The target is a protein from a Candidatus Bathyarchaeota archaeon, annotated as dinitrogenase iron-molybdenum cofactor, and the sequence may cover just one domain. The binder is a 118-residue nanobody.

Target sequence: MPSNFCLILHAQSHGRDTLNRKKFRIAVATNEKKELEDNVSEVFGRANTFTIVQIEDGEIQGVKLIENPAATYIHGAGPIVVKELVDLKIDLIIAPQFGPGASTILEQHGVTMIKAEAGTKVREAIQDALTHVHNRS

Starting nanobody: EVQLVESGGGLVQPGGSLRLSCTASGMDIILRRMGWYRQAPGNQRELAATINILLIPKYADSVKGRFTISRDKNTVYLQMNSLKPEDTAVYYCHLPVYPPNGPNPEYWGQGTQVTVSS

Predicted structure:
């Protein structure tokens, strides 16, 4: 069973450390302005919004909505979104997929990338992501 | 209206196992801290286990190593192994006030009986 995933596992070691911290931030690429009641976007770089969830001591402490200025771009949306997420000090980002350029930059800044199926409810996507990272040994 | 519904209780011999489930209706419990409490006859209700949104559990000393709390979406489980007669109690699913000191009220299930007896 050959796997290209060995190199990716190196980049994802920060996910465990993030979950062990008392305070961290999750971003979810979302469709609308419904925050935790929203759904995962069909895209990452041109997502209409990002829902930012602040977690501390195993509790949600805050939810913030960001409208994506790059949502209507023909090209170049990915780097703009990645810079915004890095500046917001996001620890985990949930989206349906990530382009190779975005992946490289997010990995370089220690941001854990979690894929979630488009249309998944935000709360389910976050819980699935946390369960997935928790179960990794 | 919000309801928490427990299931999985019953009669079991010492050393046996049971798996309790708790499901919510009227709202979901996704990304919520949840707990299992128990009340033996003549005693006050006591914490058995909790699980936070990071899936980090906490256990009462009396059940540590024998009970495992877990969750899957809108369901919370309590796996109870190596059961002892002193584990006999009504077990309640608990959804605490959220956030702490916040506007969302706590909820309790109706309870499920666990009886450990020869």
């Amino acid at each position: 069973m050959p796997s290209n995933f060995c190199l990716i596992l190196h980049a994802q070691s920060h996910g465990r450390d993030t979950l062990n911290r008392k305070k961290f931030r999750i971003a979810v690429a979302t469709n609308e302005k419904k925050e935790l009641e929203d759904n995962v976007s069909e895209v990452f770089g041109r997502a209409n919004t990002f829902t930012i969830v602040q977690i501390e001591d195993g509790e949600i402490q805050g939810v913030k909505l960001i409208e994506n200025p790059a949502a209507t771009y023909i090209h170049g949306a990915g780097p703009i979104v990645v810079k915004e997420l890095v500046d917001l000090k996001i620890d985990l980002i949930i989206a349906p997929q990530f382009g190779p350029g975005a992946s490289t930059i997010l990995e370089q800044h220690g941001v854990t990338m979690i894929k979630a199926e488009a249309g998944t409810k935000v709360r389910e996507a976050i819980q699935d992501a946390l369960t997935h990272v928790h179960n990794r040994s | 209206e919000v309801q928490l519904v427990e299931s999985g209780g019953g009669l079991v011999q010492p050393g046996g196992s049971l798996r309790l489930s708790c499901t919510a209706s009227g709202m979901d419990i996704i990304l919520r801290r949840m707990g299992w409490y128990r009340q033996a006859p003549g005693n006050q209700r006591e914490l058995a286990a909790t699980i936070n949104i990071l899936l980090i559990p906490k256990y009462a000393d009396s059940v540590k190593g024998r009970f495992t709390i877990s969750r899957d979406k809108n369901t919370v489980y309590l796996q109870m192994n190596s059961l002892k007669p002193e584990d006999t109690a009504v077990y309640y699913c608990h959804l605490p006030v959220y956030p702490p000191n916040g506007p969302n009220p706590e909820y309790w299930g109706q309870g499920t009986q666990v009886t450990v007896s020869s």

Numbering runs sequentially along each chain and follows no antibody scheme. All structures and binding effects described here come from computational prediction, with nothing measured.

The starting design sits against a target helix that includes Arg123 to Thr131, and against the neighbouring strands and loop from Ile55 to Ile60. In CDR1, Ile30 and Leu31 lie on the helix, while Asp28 and Arg33 form salt bridges with target Arg123 and Glu59, respectively. In CDR2, Asn52, Ile53 and Leu54 gather around target Gly58, and Leu55 reaches target Thr131 and His134. Framework Lys73 pairs with target Asp128.

Every mutation is in the nanobody. Each trial is built on and compared with the reference, the best design so far, which at first is the starting design.

## Trial 1: positions 30 and 33

Ile30→Trp/Arg33→Asn changes CDR1, where Ile30 rests on target Arg123, Glu124 and Gln127, and Arg33 bonds to target Glu59 and the Asp57 backbone. The variant is a far poorer predicted binder and has no reliable pose. The bulky indole may fit the helix badly, or the shorter, neutral asparagine may fall short of arginine's partners, but the effects cannot be separated.

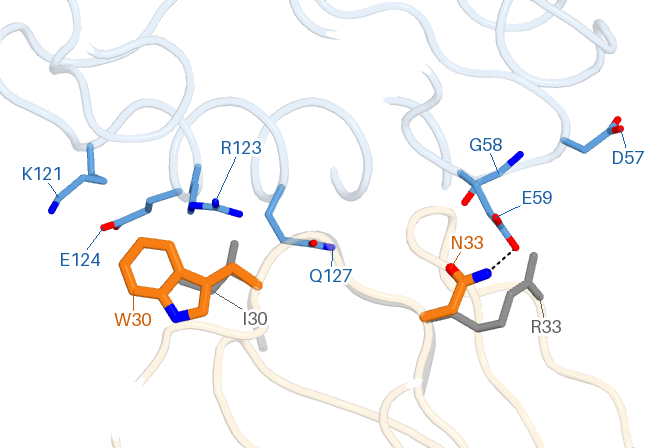
Ile30→Trp/Arg33→Asn near target Asp57, Glu59, Arg123 and Gln127, with old side chains gray, new ones orange and target residues blue. These views use one predicted model apiece and draw its polar contacts as dashes; the discussion ignores those that don't recur across predictions.

## Trial 2: position 53

Ile53→Gln replaces a CDR2 residue that contacts target Ile55, Gly58 and Glu59 and makes a backbone-to-backbone hydrogen bond with Gly58. This is predicted to be severely damaging, and the complex cannot be modelled with confidence. A polar amide is probably a poor substitute for a branched hydrocarbon beside target Ile55.

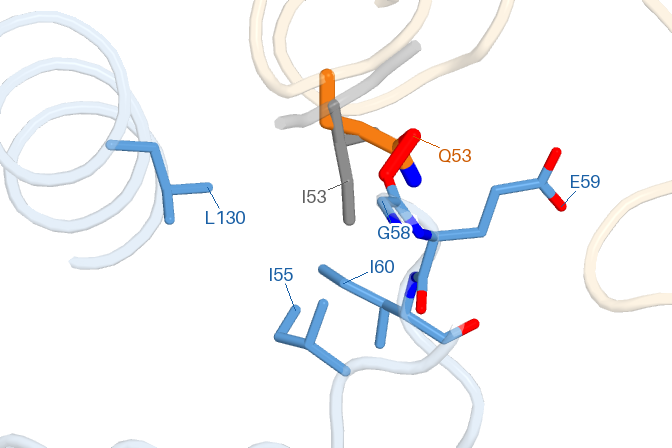
Ile53→Gln among target Ile55, Gly58, Glu59, Ile60 and Leu130.

## Trial 3: position 54

Leu54→Arg alters the next CDR2 residue, which nestles against target Phe24, Gly58 and Leu130. The result is a much poorer predicted binder, with no dependable placement on the target. A long, charged side chain is likely hard to accommodate among these nonpolar neighbours.

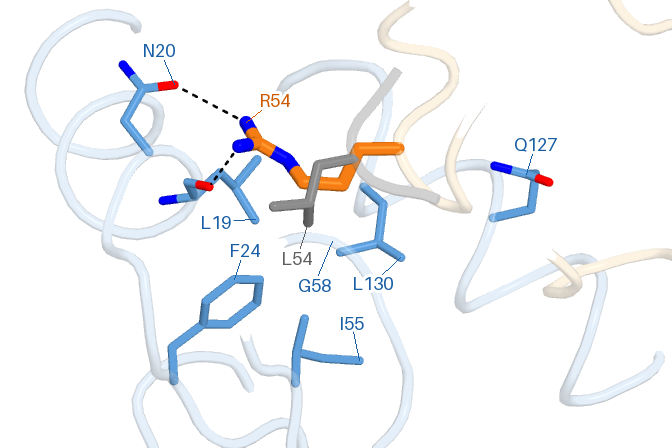
Leu54→Arg with target Asn20, Phe24, Gly58 and Leu130.

## Trial 4: position 34

Met34→Thr changes a CDR1 residue that has no consistent contact with the target. The mutation is predicted to be advantageous, and the variant becomes the reference.

Thr34 also stays off the target, but other contacts shift. The backbone of Ile53 now hydrogen-bonds to target Gln127, its side chain reaches target Leu130, and CDR3 Tyr98 meets target Ile60. Leu55 leaves target Thr131 and His134. Position 34 usually points into the nanobody core, so a smaller residue may change how the loops are seated.

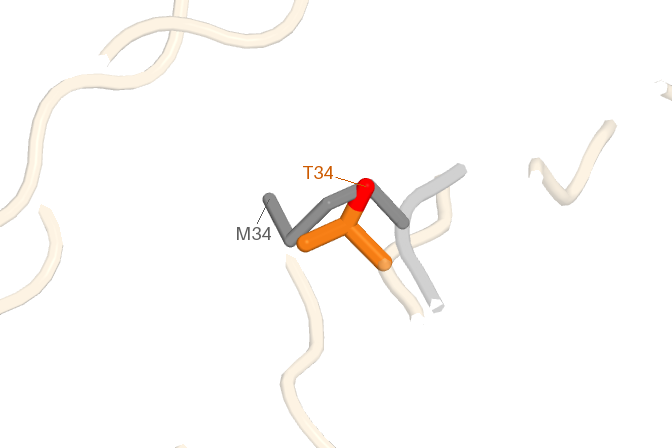
Met34→Thr, with no target residue close enough to be drawn.

## Trial 5: position 99

Pro99→Tyr exchanges a CDR3 residue that leans on target Ile60. It is predicted to be tolerated, with no real gain, so the reference stays.

Tyr99 finds no stable contact. Leu31 gains a backbone hydrogen bond to target Arg123, but Asp28 loses its salt bridge to that arginine and the nanobody's Arg32 brings a like charge close to it. Ile53 also leaves target Leu130. These changes may roughly cancel.

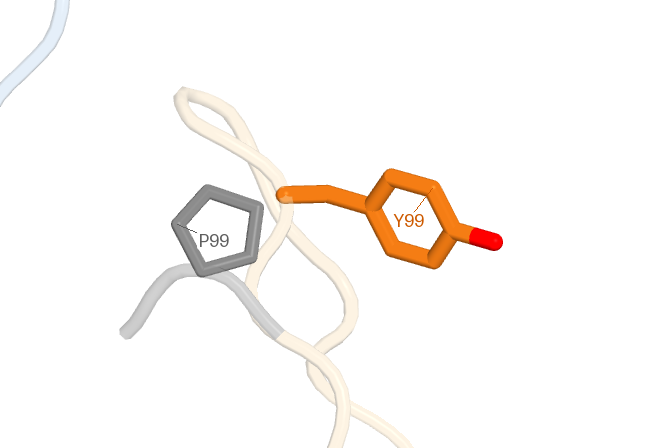
Pro99→Tyr, with the old binder laid onto the new pose and no target residue near enough to draw.

## Trial 6: position 28

Asp28→Gln removes the CDR1 charge that pairs with target Arg123. The variant is a poorer predicted binder and is set aside. Gln28 only grazes the arginine, which suggests that a neutral amide cannot replace a carboxylate beside this basic patch.

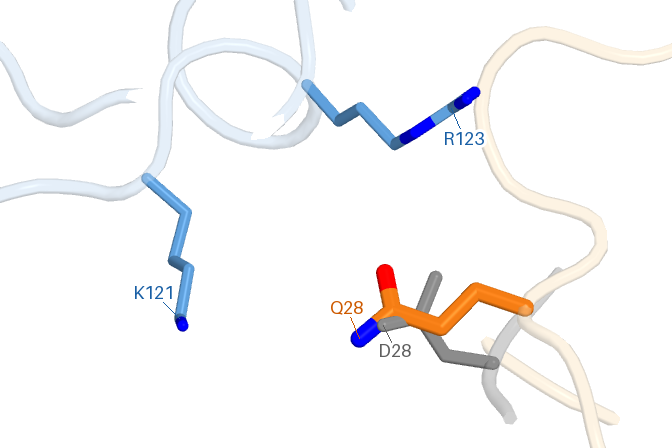
Asp28→Gln beside target Lys121 and Arg123.

## Trial 7: positions 33 and 53

Arg33→Tyr/Ile53→Met replaces the salt-bridge partner of target Glu59 along with the isoleucine lying against target Ile55, Gly58, Glu59 and Leu130. Together they are predicted to be highly damaging, and no trustworthy pose emerges. Methionine is nonpolar but lacks isoleucine's compact shape, while tyrosine trades a charge for a ring. Either could be responsible.

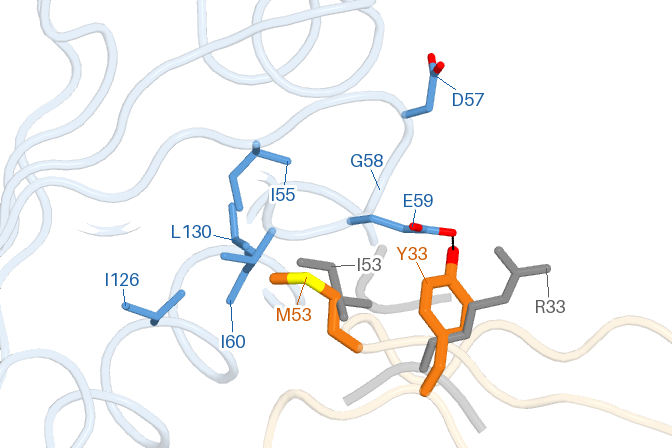
Arg33→Tyr/Ile53→Met near target Ile55, Gly58, Glu59 and Leu130.

## Trial 8: positions 54 and 98

Leu54→Val/Tyr98→Glu spans CDR2 and CDR3. Leu54 contacts target Gly58 and Leu130, with a backbone hydrogen bond to His134, and Tyr98 lies on target Leu36 and Ile60. The double mutant is a better predicted binder and takes over as the reference.

Val54 settles against target Leu19, Asn20 and Gly58. Glu98 forms a salt bridge with target Arg123, and Asp28 switches to target Lys121, so both basic residues have an acidic partner. Leu31 gains a backbone hydrogen bond to Arg123, although Arg32 again approaches that like charge and Ile53 loses target Leu130. Better charge pairing and a snugger CDR2 are both plausible causes, and neither mutation can be credited alone.

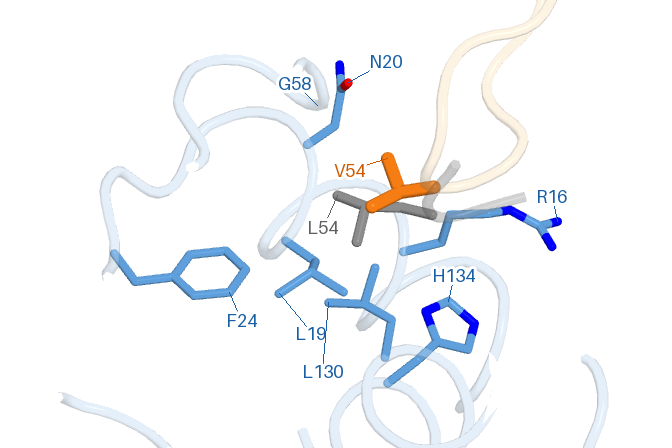
Leu54→Val with target Leu19, Asn20, Gly58, Leu130 and His134.

## Trial 9: position 54

Val54→Gln puts a longer, polar side chain where valine meets target Leu19, Asn20 and Gly58. This is predicted to be damaging.

Gln54 hydrogen-bonds to the backbone of target Leu19 and Gly58 and touches Leu130. However, the nanobody's Asn52 loses its hydrogen bond to target Asn20, and Ile56 comes away from target Arg16 and Asn20. The new bonds apparently do not repay the lost fit of the surrounding loop.

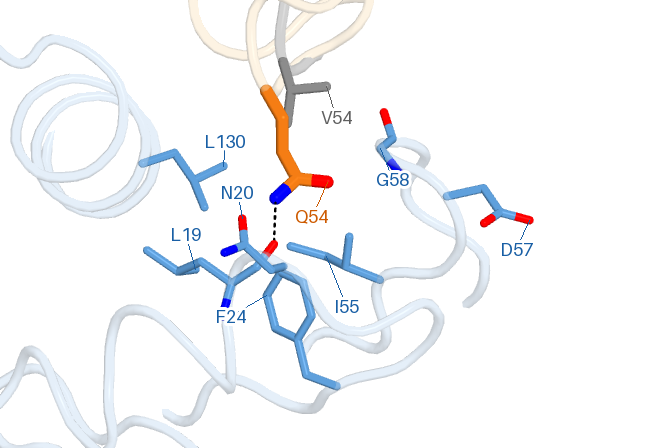
Val54→Gln among target Leu19, Asn20, Phe24, Gly58 and Leu130.

## Trial 10: positions 30 and 32

Ile30→Gln/Arg32→Tyr changes the CDR1 residues that touch target Gln127 and Arg123, respectively. A far poorer predicted binder results, with its position on the target uncertain. Removing the like charge beside Arg123 might have been expected to help, but any benefit is apparently outweighed by the loss of isoleucine, the added ring, or both.

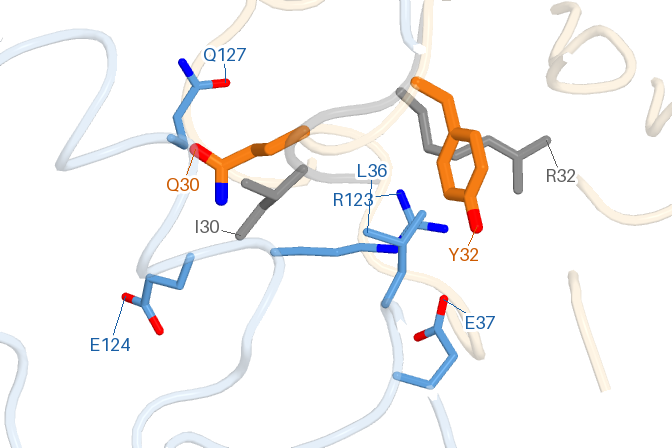
Ile30→Gln/Arg32→Tyr, laid onto the earlier design's pose, near target Arg123, Glu124 and Gln127.

## Trial 11: position 53

Ile53→Leu moves the branch point of a side chain that contacts target Ile55, Gly58, Glu59 and Ile60, in a residue whose backbone bonds to Gly58 and Gln127. The swap gives a poorer predicted binder. Leu53 keeps the Gly58 hydrogen bond but loses both Ile55 and the bond to Gln127. The site therefore seems to select for shape as well as hydrophobicity.

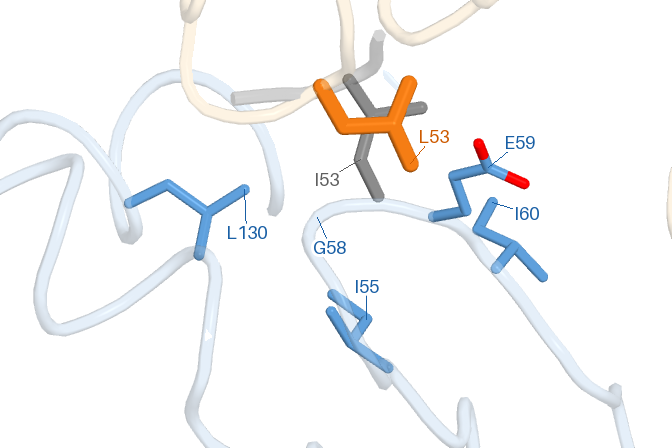
Ile53→Leu against target Ile55, Gly58, Glu59 and Ile60.

## Trial 12: positions 28 and 52

Asp28→Glu/Asn52→Asp lengthens the partner of target Lys121 and charges a CDR2 residue that hydrogen-bonds to target Asn20 and touches Gly58. The pair is predicted to be damaging.

Glu28 gives up the salt bridge and sits near the like charge of target Glu124. Asp52 stays on Gly58, but it and Val54 both lose Asn20. New contacts elsewhere, including Val54 with target Phe24, do not appear to compensate. Each mutation removes a favourable interaction, so both may contribute.

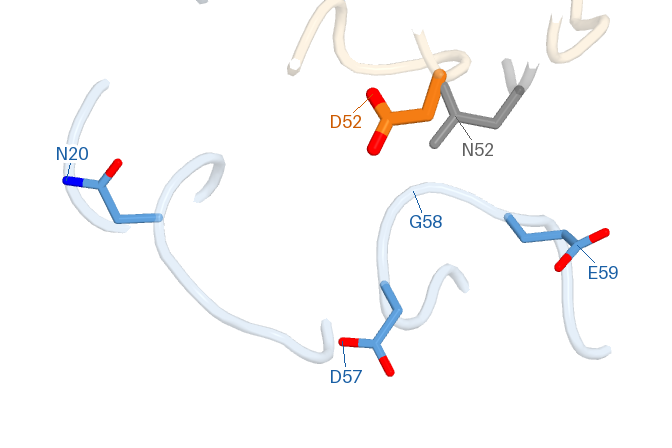
Asn52→Asp beside target Asn20, Asp57, Gly58 and Glu59.

## Trial 13: position 54

Val54→Ala trims the side chain that contacts target Leu19, Asn20 and Gly58. The variant is a poorer predicted binder. Ala54 merely brushes target Leu130 and Thr131, and Asn52 and Ile56 lose their hold on the helix bearing target Arg16 and Asn20. Ile53 and Leu55 gain contacts on the other helix, suggesting that a methyl group is too small to keep CDR2 in place.

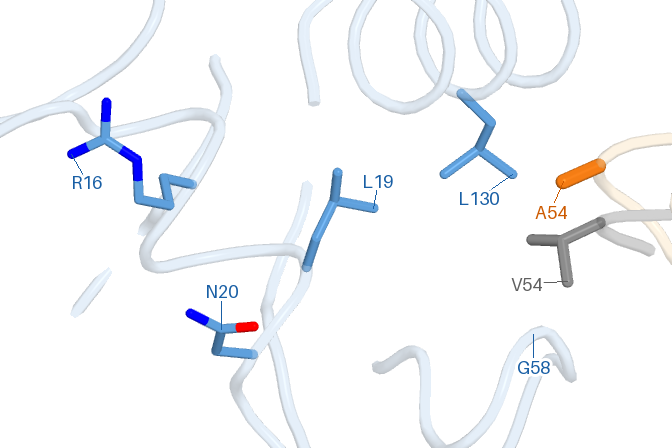
Val54→Ala with target Arg16, Leu19, Asn20, Gly58 and Leu130.

## Trial 14: position 33

Arg33→Pro replaces the CDR1 residue that lies along target Glu59 and forms a salt bridge with it. The mutation is predicted to be tolerated, and the reference is unchanged. Pro33 still touches Glu59, while Ile53 gains target Leu130 and loses its bond to Gln127. The salt bridge seems dispensable here, so its loss alone is unlikely to explain trials 1 and 7.

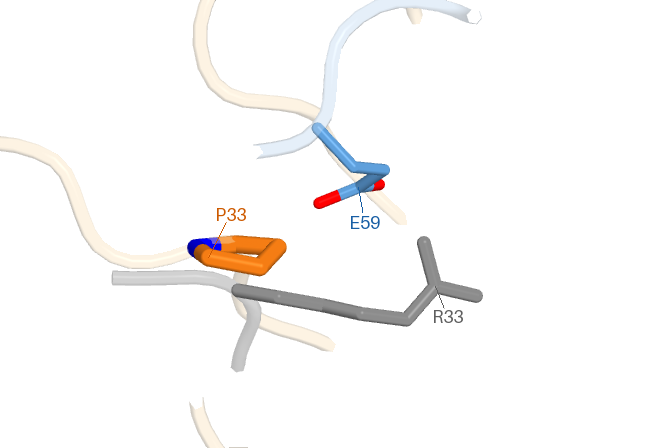
Arg33→Pro next to target Glu59.

## Trial 15: position 99

Pro99→Tyr is now made in a design carrying Val54 and Glu98, where the proline touches target Ile60, Gln61 and Gly62. It is predicted to be advantageous and is carried forward in the new reference.

Tyr99 covers the same strand and extends to target Val63. Ile53 regains target Leu130, the backbone hydrogen bond to target Arg123 passes from Leu31 to Ile30, and Arg32 moves away from that arginine, though Asp28 nears the like charge of target Glu37. The same mutation made no difference in trial 5, so the intervening changes probably position CDR3 where the ring can reach the strand.

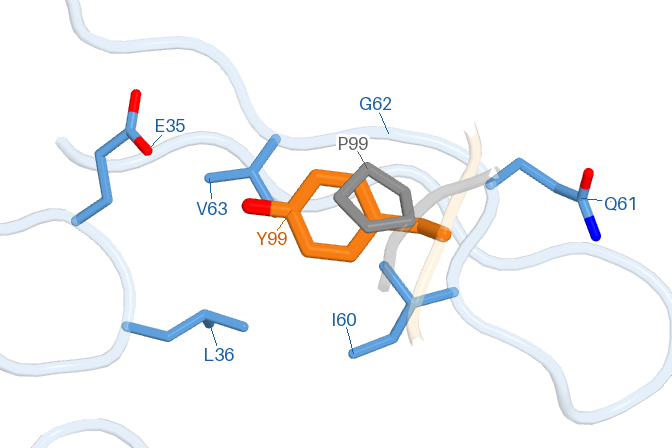
Pro99→Tyr along target Ile60, Gln61, Gly62 and Val63.

## Trial 16: positions 53 and 98

Ile53→Leu/Glu98→Tyr alters the isoleucine seated between the target's strands and Leu130, and restores the original tyrosine in place of the partner of target Arg123. The combination is predicted to be severely damaging and yields no credible pose. Leucine alone did less harm in trial 11, which hints that the Glu98 salt bridge matters, although the reference has since changed.

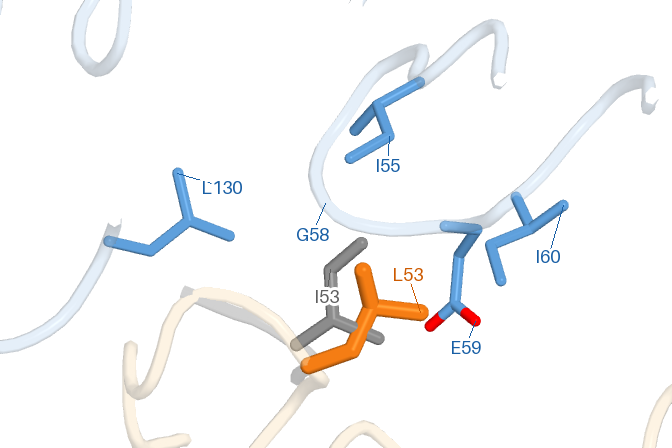
Ile53→Leu with target Ile55, Gly58, Ile60 and Leu130.

## Trial 17: position 54

Val54→Gln is applied with Tyr99 present, the valine now touching target Asn20, Gly58 and Leu130. The variant is a much poorer predicted binder.

Gln54 again bonds to the backbone of target Leu19 and Gly58, and it contacts Phe24 and Leu130. Asn52 loses target Asn20, Asp28 loses target Lys121, and Arg32 returns to the vicinity of target Arg123. Despite new hydrogen bonds to target Gln127, the longer side chain seems to unsettle the interface as far away as CDR1.

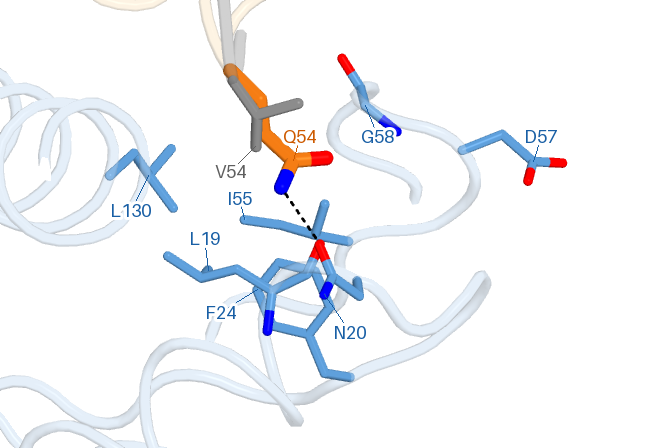
Val54→Gln near target Leu19, Phe24, Gly58 and Leu130.

## Trial 18: position 30

Ile30→Thr shrinks a residue that rests on target Arg123, Glu124 and Gln127 and bonds to Arg123 through its backbone. This is predicted to be damaging. Thr30 keeps the hydrogen bond but no longer reaches Glu124, while Asp28 loses its salt bridge to target Lys121 and Leu55 leaves target Thr131. The smaller, more polar side chain probably covers the helix less well.

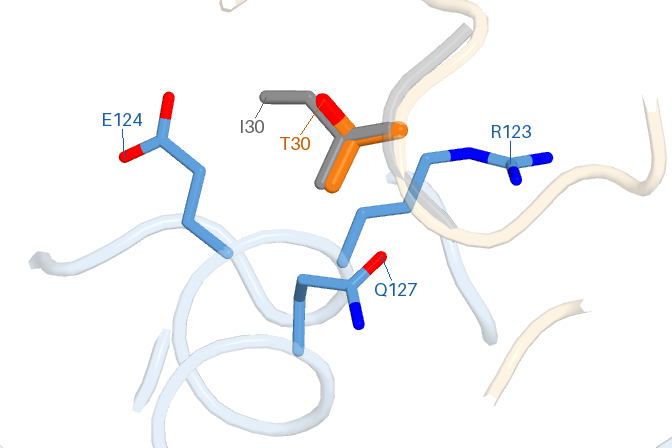
Ile30→Thr against target Arg123, Glu124 and Gln127.

## The best design and what the target favours

The best design comes from trial 15 and carries Met34→Thr/Leu54→Val/Tyr98→Glu/Pro99→Tyr. It is a far better predicted binder than the starting nanobody, and its interface is modelled with confidence.

Final nanobody: EVQLVESGGGLVQPGGSLRLSCTASGMDIILRRTGWYRQAPGNQRELAATINIVLIPKYADSVKGRFTISRDKNTVYLQMNSLKPEDTAVYYCHLPVEYPNGPNPEYWGQGTQVTVSS

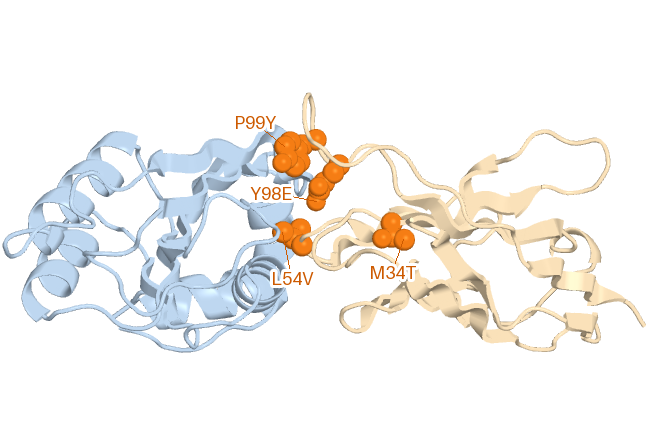
The whole final complex, with the target pale blue, the binder pale orange and side chains that differ from the start as orange spheres.

The predictions favour compact, branched, nonpolar side chains at the centre of the interface. Isoleucine suits nanobody position 53, where it fits against target Ile55, Ile60 and Leu130 while its backbone bonds to Gly58 and Gln127. Valine suits position 54, apparently letting Asn52 and Ile56 reach target Asn20. On the helix bearing target Arg123 and Gln127, Ile30 is preferred, and Leu31 is a persistent contact that was never varied.

Around that centre, the models favour acidic partners for the target's basic patch, with Asp28 at Lys121 and Glu98 at Arg123, though Glu98 was never tested alone. Tyrosine at 99 helps when it can lie along target Ile60 to Val63. Threonine at 34 helps without touching the target, and position 33 can do without its charge.

The predictions argue against glutamine or even leucine at 53, against arginine, glutamine or alanine at 54, against threonine at 30, and against neutralising Asp28. Extra hydrogen bonds are not expected to help if they cost CDR2 its close fit around target Gly58 and Asn20.